# Mutations at the interface of a minibinder and an N-acetyltransferase domain

The starting design was a 65-residue helical minibinder set against an N-acetyltransferase domain-containing protein from Gammaproteobacteria.

Target sequence, possibly a single domain of the protein: MDIRIIKWNEALHIRHTVLWPNKSLLFCKVDGDETATHYGVYLNDKLVSVASIYIEGRVARLRKFATLADFQGRGIGSQLIAQIVSELKKAGVESFWCDARKTAVGFYKKFGMVIQGDEFIKSEVSYFKMEVSL

Starting binder sequence: MSPEKKQQIKRLIARLYGLHDPDDAEDVFNLLMRYKSEGQSAEYEALMSEISPANREELERAMRQ

Folding the sequences together gives this model.
Amino acid sequence: MDIRIIKWNEALHIRHTVLWPNKSLLFCKVDGDETATHYGVYLNDKLVSVASIYIEGRVARLRKFATLADFQGRGIGSQLIAQIVSELKKAGVESFWCDARKTAVGFYKKFGMVIQGDEFIKSEVSYFKMEVSL
Amino acid sequence: MSPEKKQQIKRLIARLYGLHDPDDAEDVFNLLMRYKSEGQSAEYEALMSEISPANREELERAMRQ
């Protein structure tokens, strides 16, 4: 397993396959991608997981964290998020947050993240904002 | 642009593009506005090609007001 910083256009294929298979590849770009930090996980030279980090001031937001279906449940996402948290701490970032699916709250708690505020609905799926001080 | 007008345009984008996540609609809005203001015509056209010409005209009219 090899975790790399990648270019924003390299992340689009995983976003497309996992999040928006019925949209064009360019549609999968998000605002701020040119200045954000993008991570990719490679297995045997195949990109299998991505995550993007958007920083304003000393606050970092995780977006578009996605792993190819055949590679889920193998601890790939845990290792990726652990490395991101470590690098954000070294960079002097003061807080790290995301909108977590209700079913993923347990996953994010492993990194010290806690629920902030009330449950909300996106696309008929329950979410919580989760945040950790670094 | 007023926060109310921005919200109206974001709801329109969500409907026209089939998006339910307000963050995704906001991304489309911000990208369209930036591409237009910075003269990135190819990127602007690519986003607008995801919707019909009639829906594009509706969206462009809303963005001008």

All structures and binding outcomes here were computed, with no experimental measurements behind them.

Binder Y17, L19, V28, L47 and E50 surrounded target F27. On helix 2, binder D23, D24 and D27 faced a basic patch formed by target R61, R63, K64 and K122, while binder R34 paired with target D31 and E34. In the preceding loop, binder H20 and D21 met target S123 and K122. Each candidate was compared with the baseline, the best design up to that point.

## The surface around target S24 and D31

The first mutation, E50D, shortened a helix 3 glutamate that hydrogen-bonded to target S24 and touched F27. The variant was predicted to be affinity-enhancing and became the baseline. The aspartate kept those contacts and added target K23. Elsewhere, binder D27 gained a hydrogen bond to the target D31 backbone, and binder L31 and E43 reached target K29 and L26, respectively. The shorter side chain may have let the binder settle closer.

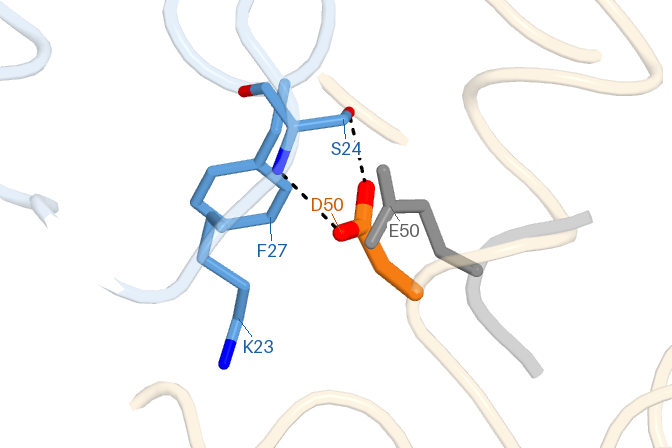
E50D beside target K23, S24 and F27, with the old side chain gray, the new one orange and target residues blue. Throughout, dashed lines are the polar contacts of just the one model drawn; only those that persist from model to model count as bonds in the text.

D21V, L31A and D50H replaced, respectively, a salt bridge partner of target K122, a leucine against target K29 and D31, and the aspartate at target S24. With these mutations, affinity was expected to fall sharply. No reliable binding pose emerged, so the loss could not be traced to one position.

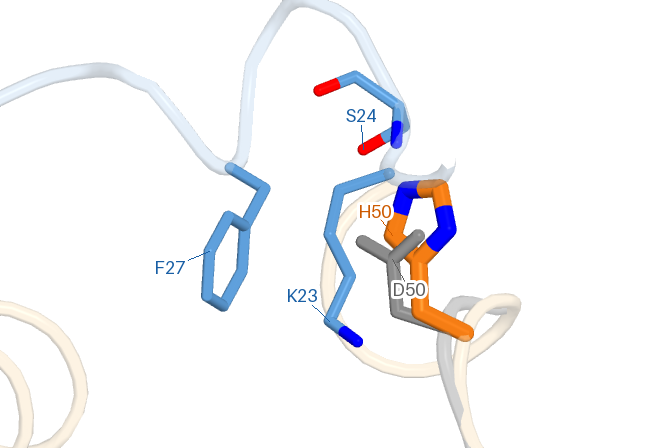
D50H, overlaid on the baseline pose, with target K23, S24 and F27.

H20E, N30D and L31R altered the histidine against target S123, an asparagine hydrogen-bonded to target D31, and the adjacent leucine. They left a far weaker predicted binder, with no dependable placement. An acid facing target D31 may have been repelled, although this candidate did not isolate that effect.

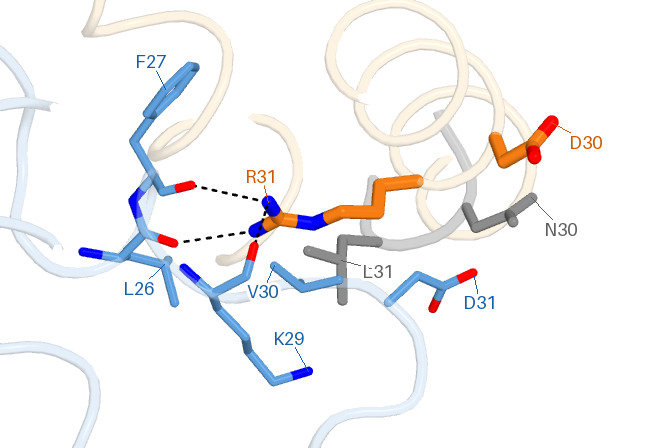
L31R and N30D near target K29, V30 and D31.

## Helix 2 and the target's charged surface

H20Q, D27E and L47V changed residues touching target S123, R63 and F27, respectively. Against the baseline, the variant was at a large disadvantage in computed binding. Its pose was uncertain. Binder D27 had also contacted target V30 and the D31 backbone, an arrangement that a longer acid might not reproduce.

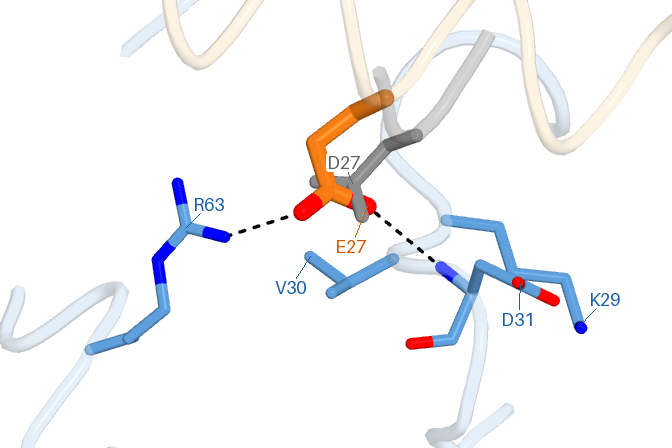
D27E among target K29, V30, D31 and R63.

H20S, D24F and D27F shrank the residue at target S123 and put aromatic rings in place of two aspartates paired with target R63. Carrying them, the binder was severely impaired in predicted binding and could not be placed with confidence. Loss of charge pairing and added bulk were both plausible causes.

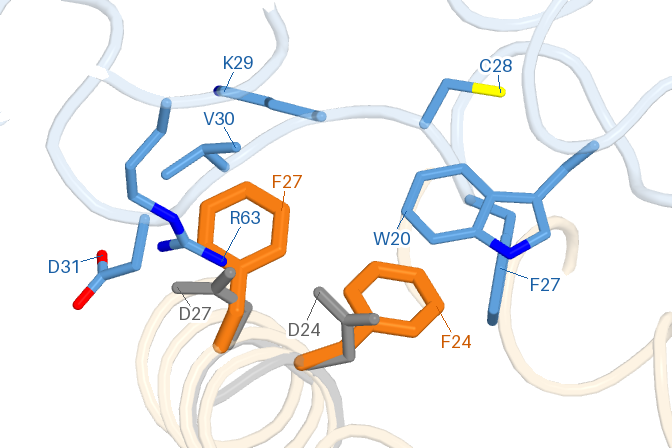
D24F and D27F, overlaid on the baseline pose, near target W20, F27, V30 and R63.

D23E lengthened an acid that paired with target R61 and lay near the like-charged target D99. With this mutation, the modelled complex was much less stable. The glutamate added a salt bridge to target K122, but binder D27 and N30 lost their hydrogen bonds to target D31. Accommodating the longer chain may have disturbed helix 2 in this setting.

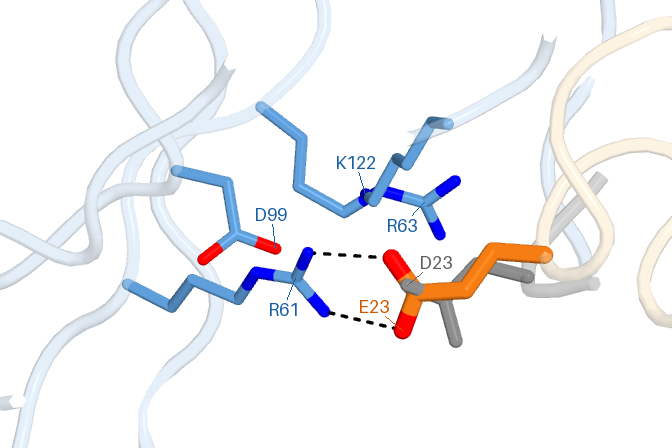
D23E with target R61, R63, D99 and K122.

L31M replaced the leucine resting against target K29 and D31. The prediction classed this variant as affinity-lowering. Methionine touched the same residues, so the contacts did not explain the decline.

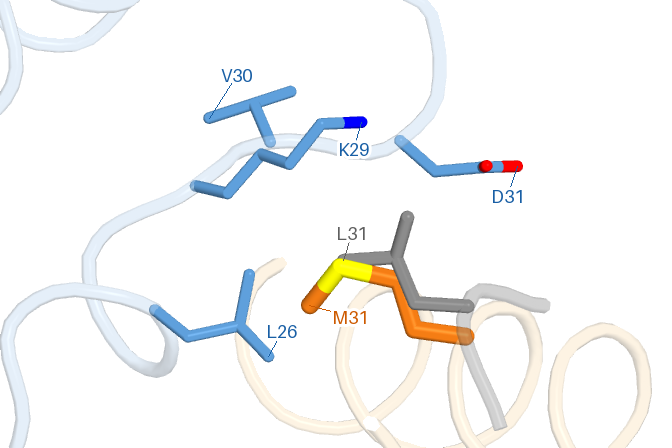
L31M beside target L26, K29, V30 and D31.

## Helix 3 and the loop leading into helix 2

A46E enlarged an alanine that only grazed target S24 and L26. With A46E, affinity was expected to increase, and the mutation joined E50D in the baseline. The glutamate lay against both residues and hydrogen-bonded to the target L26 backbone, while binder Y35 and L47 also reached that leucine. The longer side chain probably bridged a gap that alanine had left open.

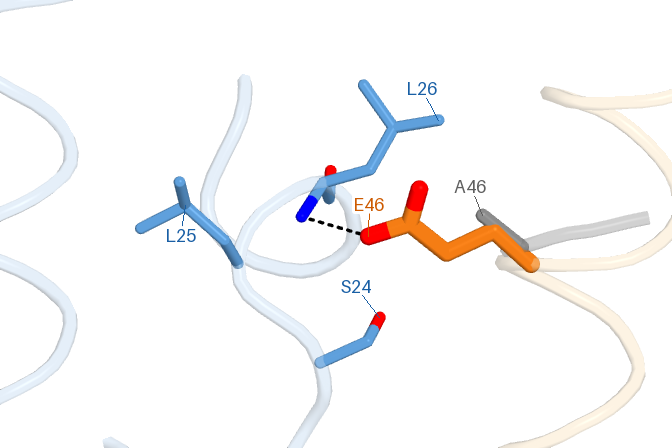
A46E next to target S24, L25 and L26.

L19I, H20E and D23E changed the loop residues on target F27 and S123, together with the acid paired with target R61. They left a far stronger predicted binder, and all three were carried forward. Binder I19 stayed on target F27, binder E20 added a backbone hydrogen bond to target S123, and binder E23 bridged target R61 and K122. Binder N30 lost its hydrogen bond, and binder Y35 and D50 lost contact with target L26 and F27, respectively.

Since D23E alone had been unfavorable, the loop mutations either outweighed its cost or helped the longer acid fit. Consistent with the latter, binder D27 kept its bond to the target D31 backbone this time.

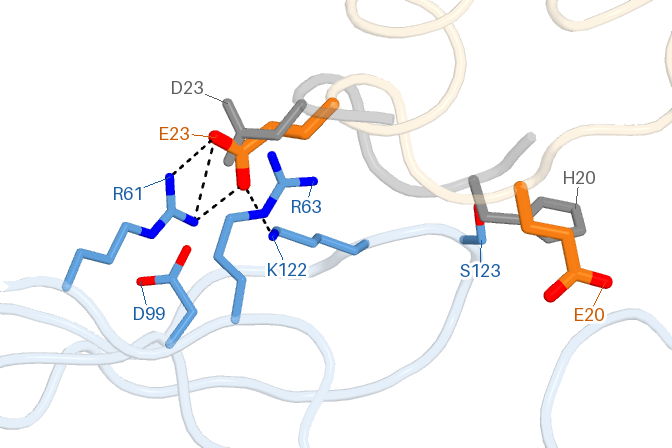
D23E and H20E with target R61, R63, D99, K122 and S123.

I19M, D24Y and L47M exchanged the hydrophobic residues on target F27 and L26 and the aspartate bridging target R63 and K64. In computed binding, the advantage went to the baseline by a wide margin. No trustworthy pose was found. A bulky, neutral tyrosine in the basic patch was a likely liability, though the methionines may have contributed.

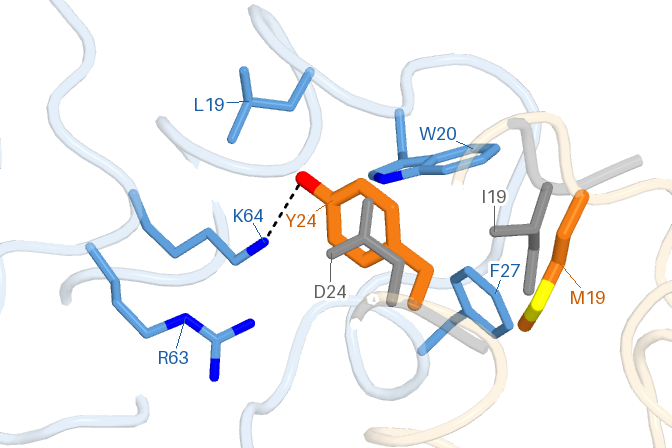
D24Y and I19M near target W20, F27, R63 and K64.

E23P, E46K and D50S removed the acids that engaged target R61 and K122, the target L26 backbone, and target S24. Carrying this set, the binder was greatly impaired in predicted binding, and its position was unresolved. Proline cannot form salt bridges, lysine cannot accept hydrogen bonds through its charged side chain, and serine has little reach, so any of them could have mattered.

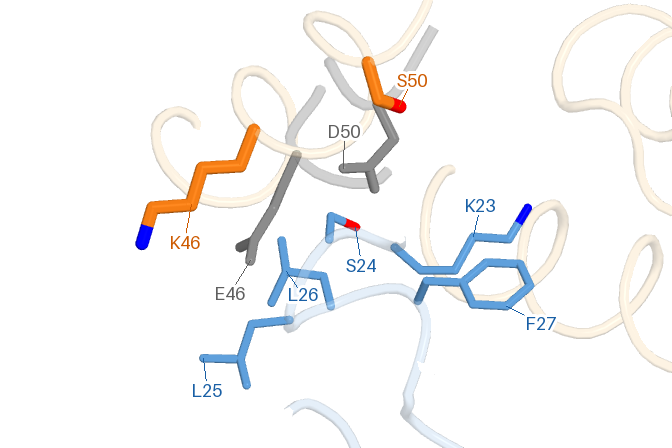
E46K and D50S alongside target K23, S24, L26 and F27.

E23D, E43Q and D50E restored the original acids facing target R61 and S24 and neutralized a glutamate on target L26. With these acquired, the complex was modelled as much less stable. Binder D23 kept both salt bridges, Q43 its packing and E50 its hydrogen bonds, but binder E46 lost its bond to the target L26 backbone. The longer acid at position 50 may have displaced helix 3, in keeping with the earlier E50D result.

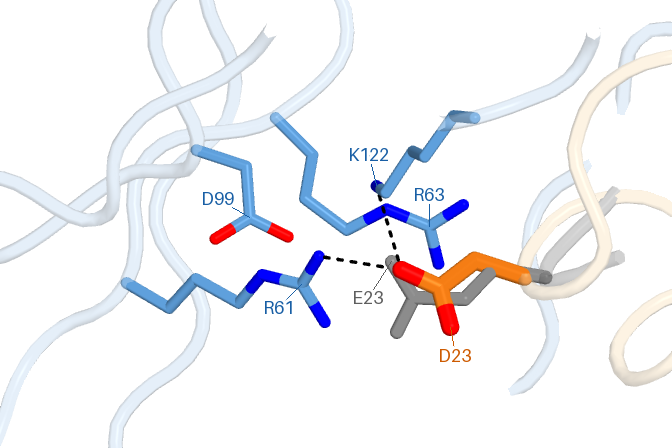
E23D with target R61, R63, D99 and K122.

## The basic patch and its flanks

E20T replaced the glutamate that touched target S123 and made a backbone hydrogen bond to it. The variant was predicted to be roughly affinity-preserving, and the baseline retained E20. Threonine made the same contacts, suggesting that backbone placement mattered more here than charge.

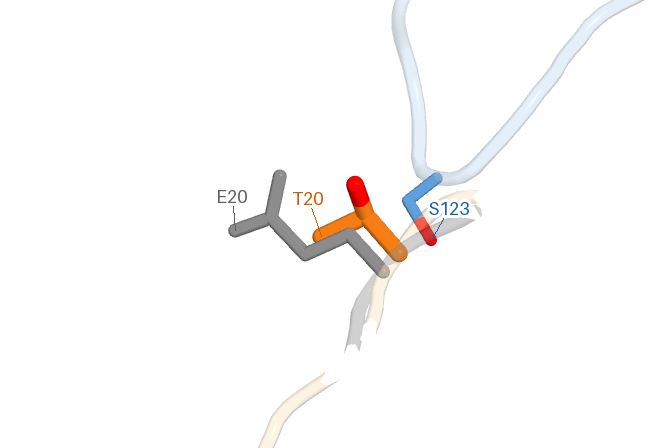
E20T beside target S123.

D24S removed the carboxylate paired with target R63 and K64. In that event, affinity was expected to drop steeply. The candidate had no well-defined pose. Because serine adds no bulk, the lost salt bridges were the likely cause, which also fitted the candidates with phenylalanine or tyrosine here.

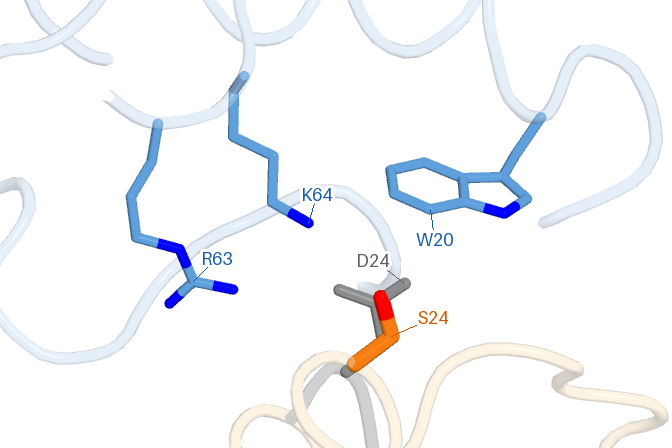
D24S with target W20, R63 and K64.

N30E put an acid in place of the asparagine lying against target D31. It left the design a weaker binder in the prediction. The contact persisted but now brought two negative charges together. Repulsion was the probable cost, as suspected for N30D.

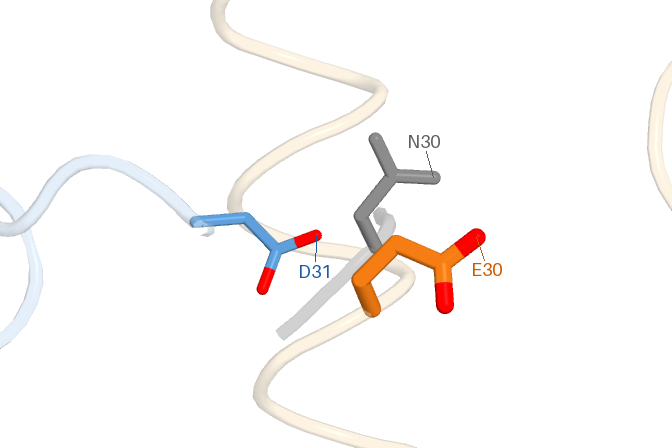
N30E facing target D31.

E23L replaced the glutamate bridging target R61 and K122 near target D99. Between variant and baseline, predicted binding strongly favored the baseline. The leucine touched target R63, and binder P22 met target K122, but both salt bridges at position 23 were gone. New packing and relief from the nearby like charge apparently did not compensate.

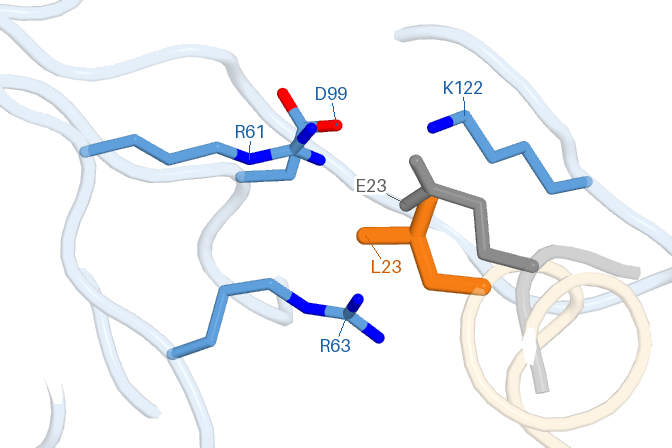
E23L among target R61, R63, D99 and K122.

I19M, D27L and E46L changed the isoleucine on target F27, the aspartate linking target R63 and D31, and the glutamate bonded to target L26. Carrying them, the binder was heavily impaired in computed binding, with no credible pose. Leucine side chains could not supply either acid's polar bonds, a plausible cause, though the three effects were not separated.

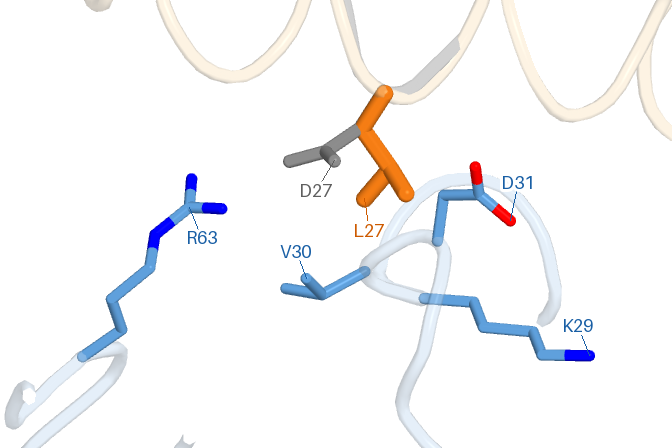
D27L, overlaid on the baseline pose, with target K29, V30, D31 and R63.

## The interface as a whole

The best design carried L19I, H20E, D23E, A46E and E50D. It was predicted to bind far better than the starting design, and its interface was modelled with confidence.

Final binder sequence: MSPEKKQQIKRLIARLYGIEDPEDAEDVFNLLMRYKSEGQSAEYEELMSDISPANREELERAMRQ

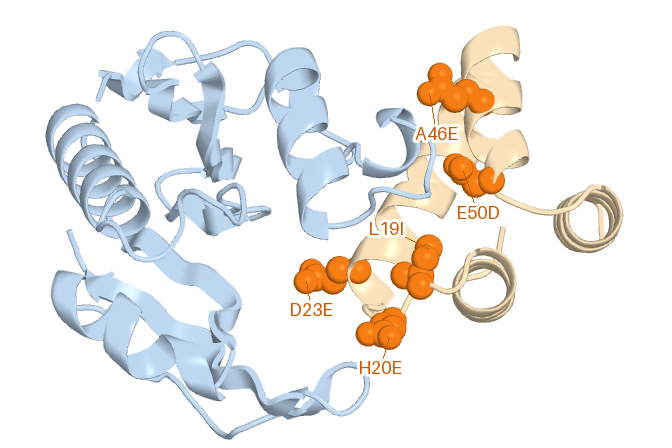
The final complex, with the target pale blue, the binder pale orange and the side chains that differ from the start as orange spheres.

The predictions favored acids at binder positions 21, 23, 24 and 27, facing target R61, R63, K64 and K122, with the clearest evidence at 23 and 24. Glutamate at 23 was favored only alongside the loop mutations, and position 20 accepted glutamate or threonine. On helix 3, they favored a long acid at 46 to reach the target L26 backbone and a short one at 50 beside target S24.

The preferred design also kept hydrophobic Y17, I19 and V28 around target F27, L47 on target L26, and basic R34 opposite target D31 and E34, although none of these was tested alone. At binder position 31, leucine was preferred to methionine. The predictions argued against an acid at 30, against neutral residues at 23 or 24, and against gaining a salt bridge at the expense of hydrogen bonds to the target backbone.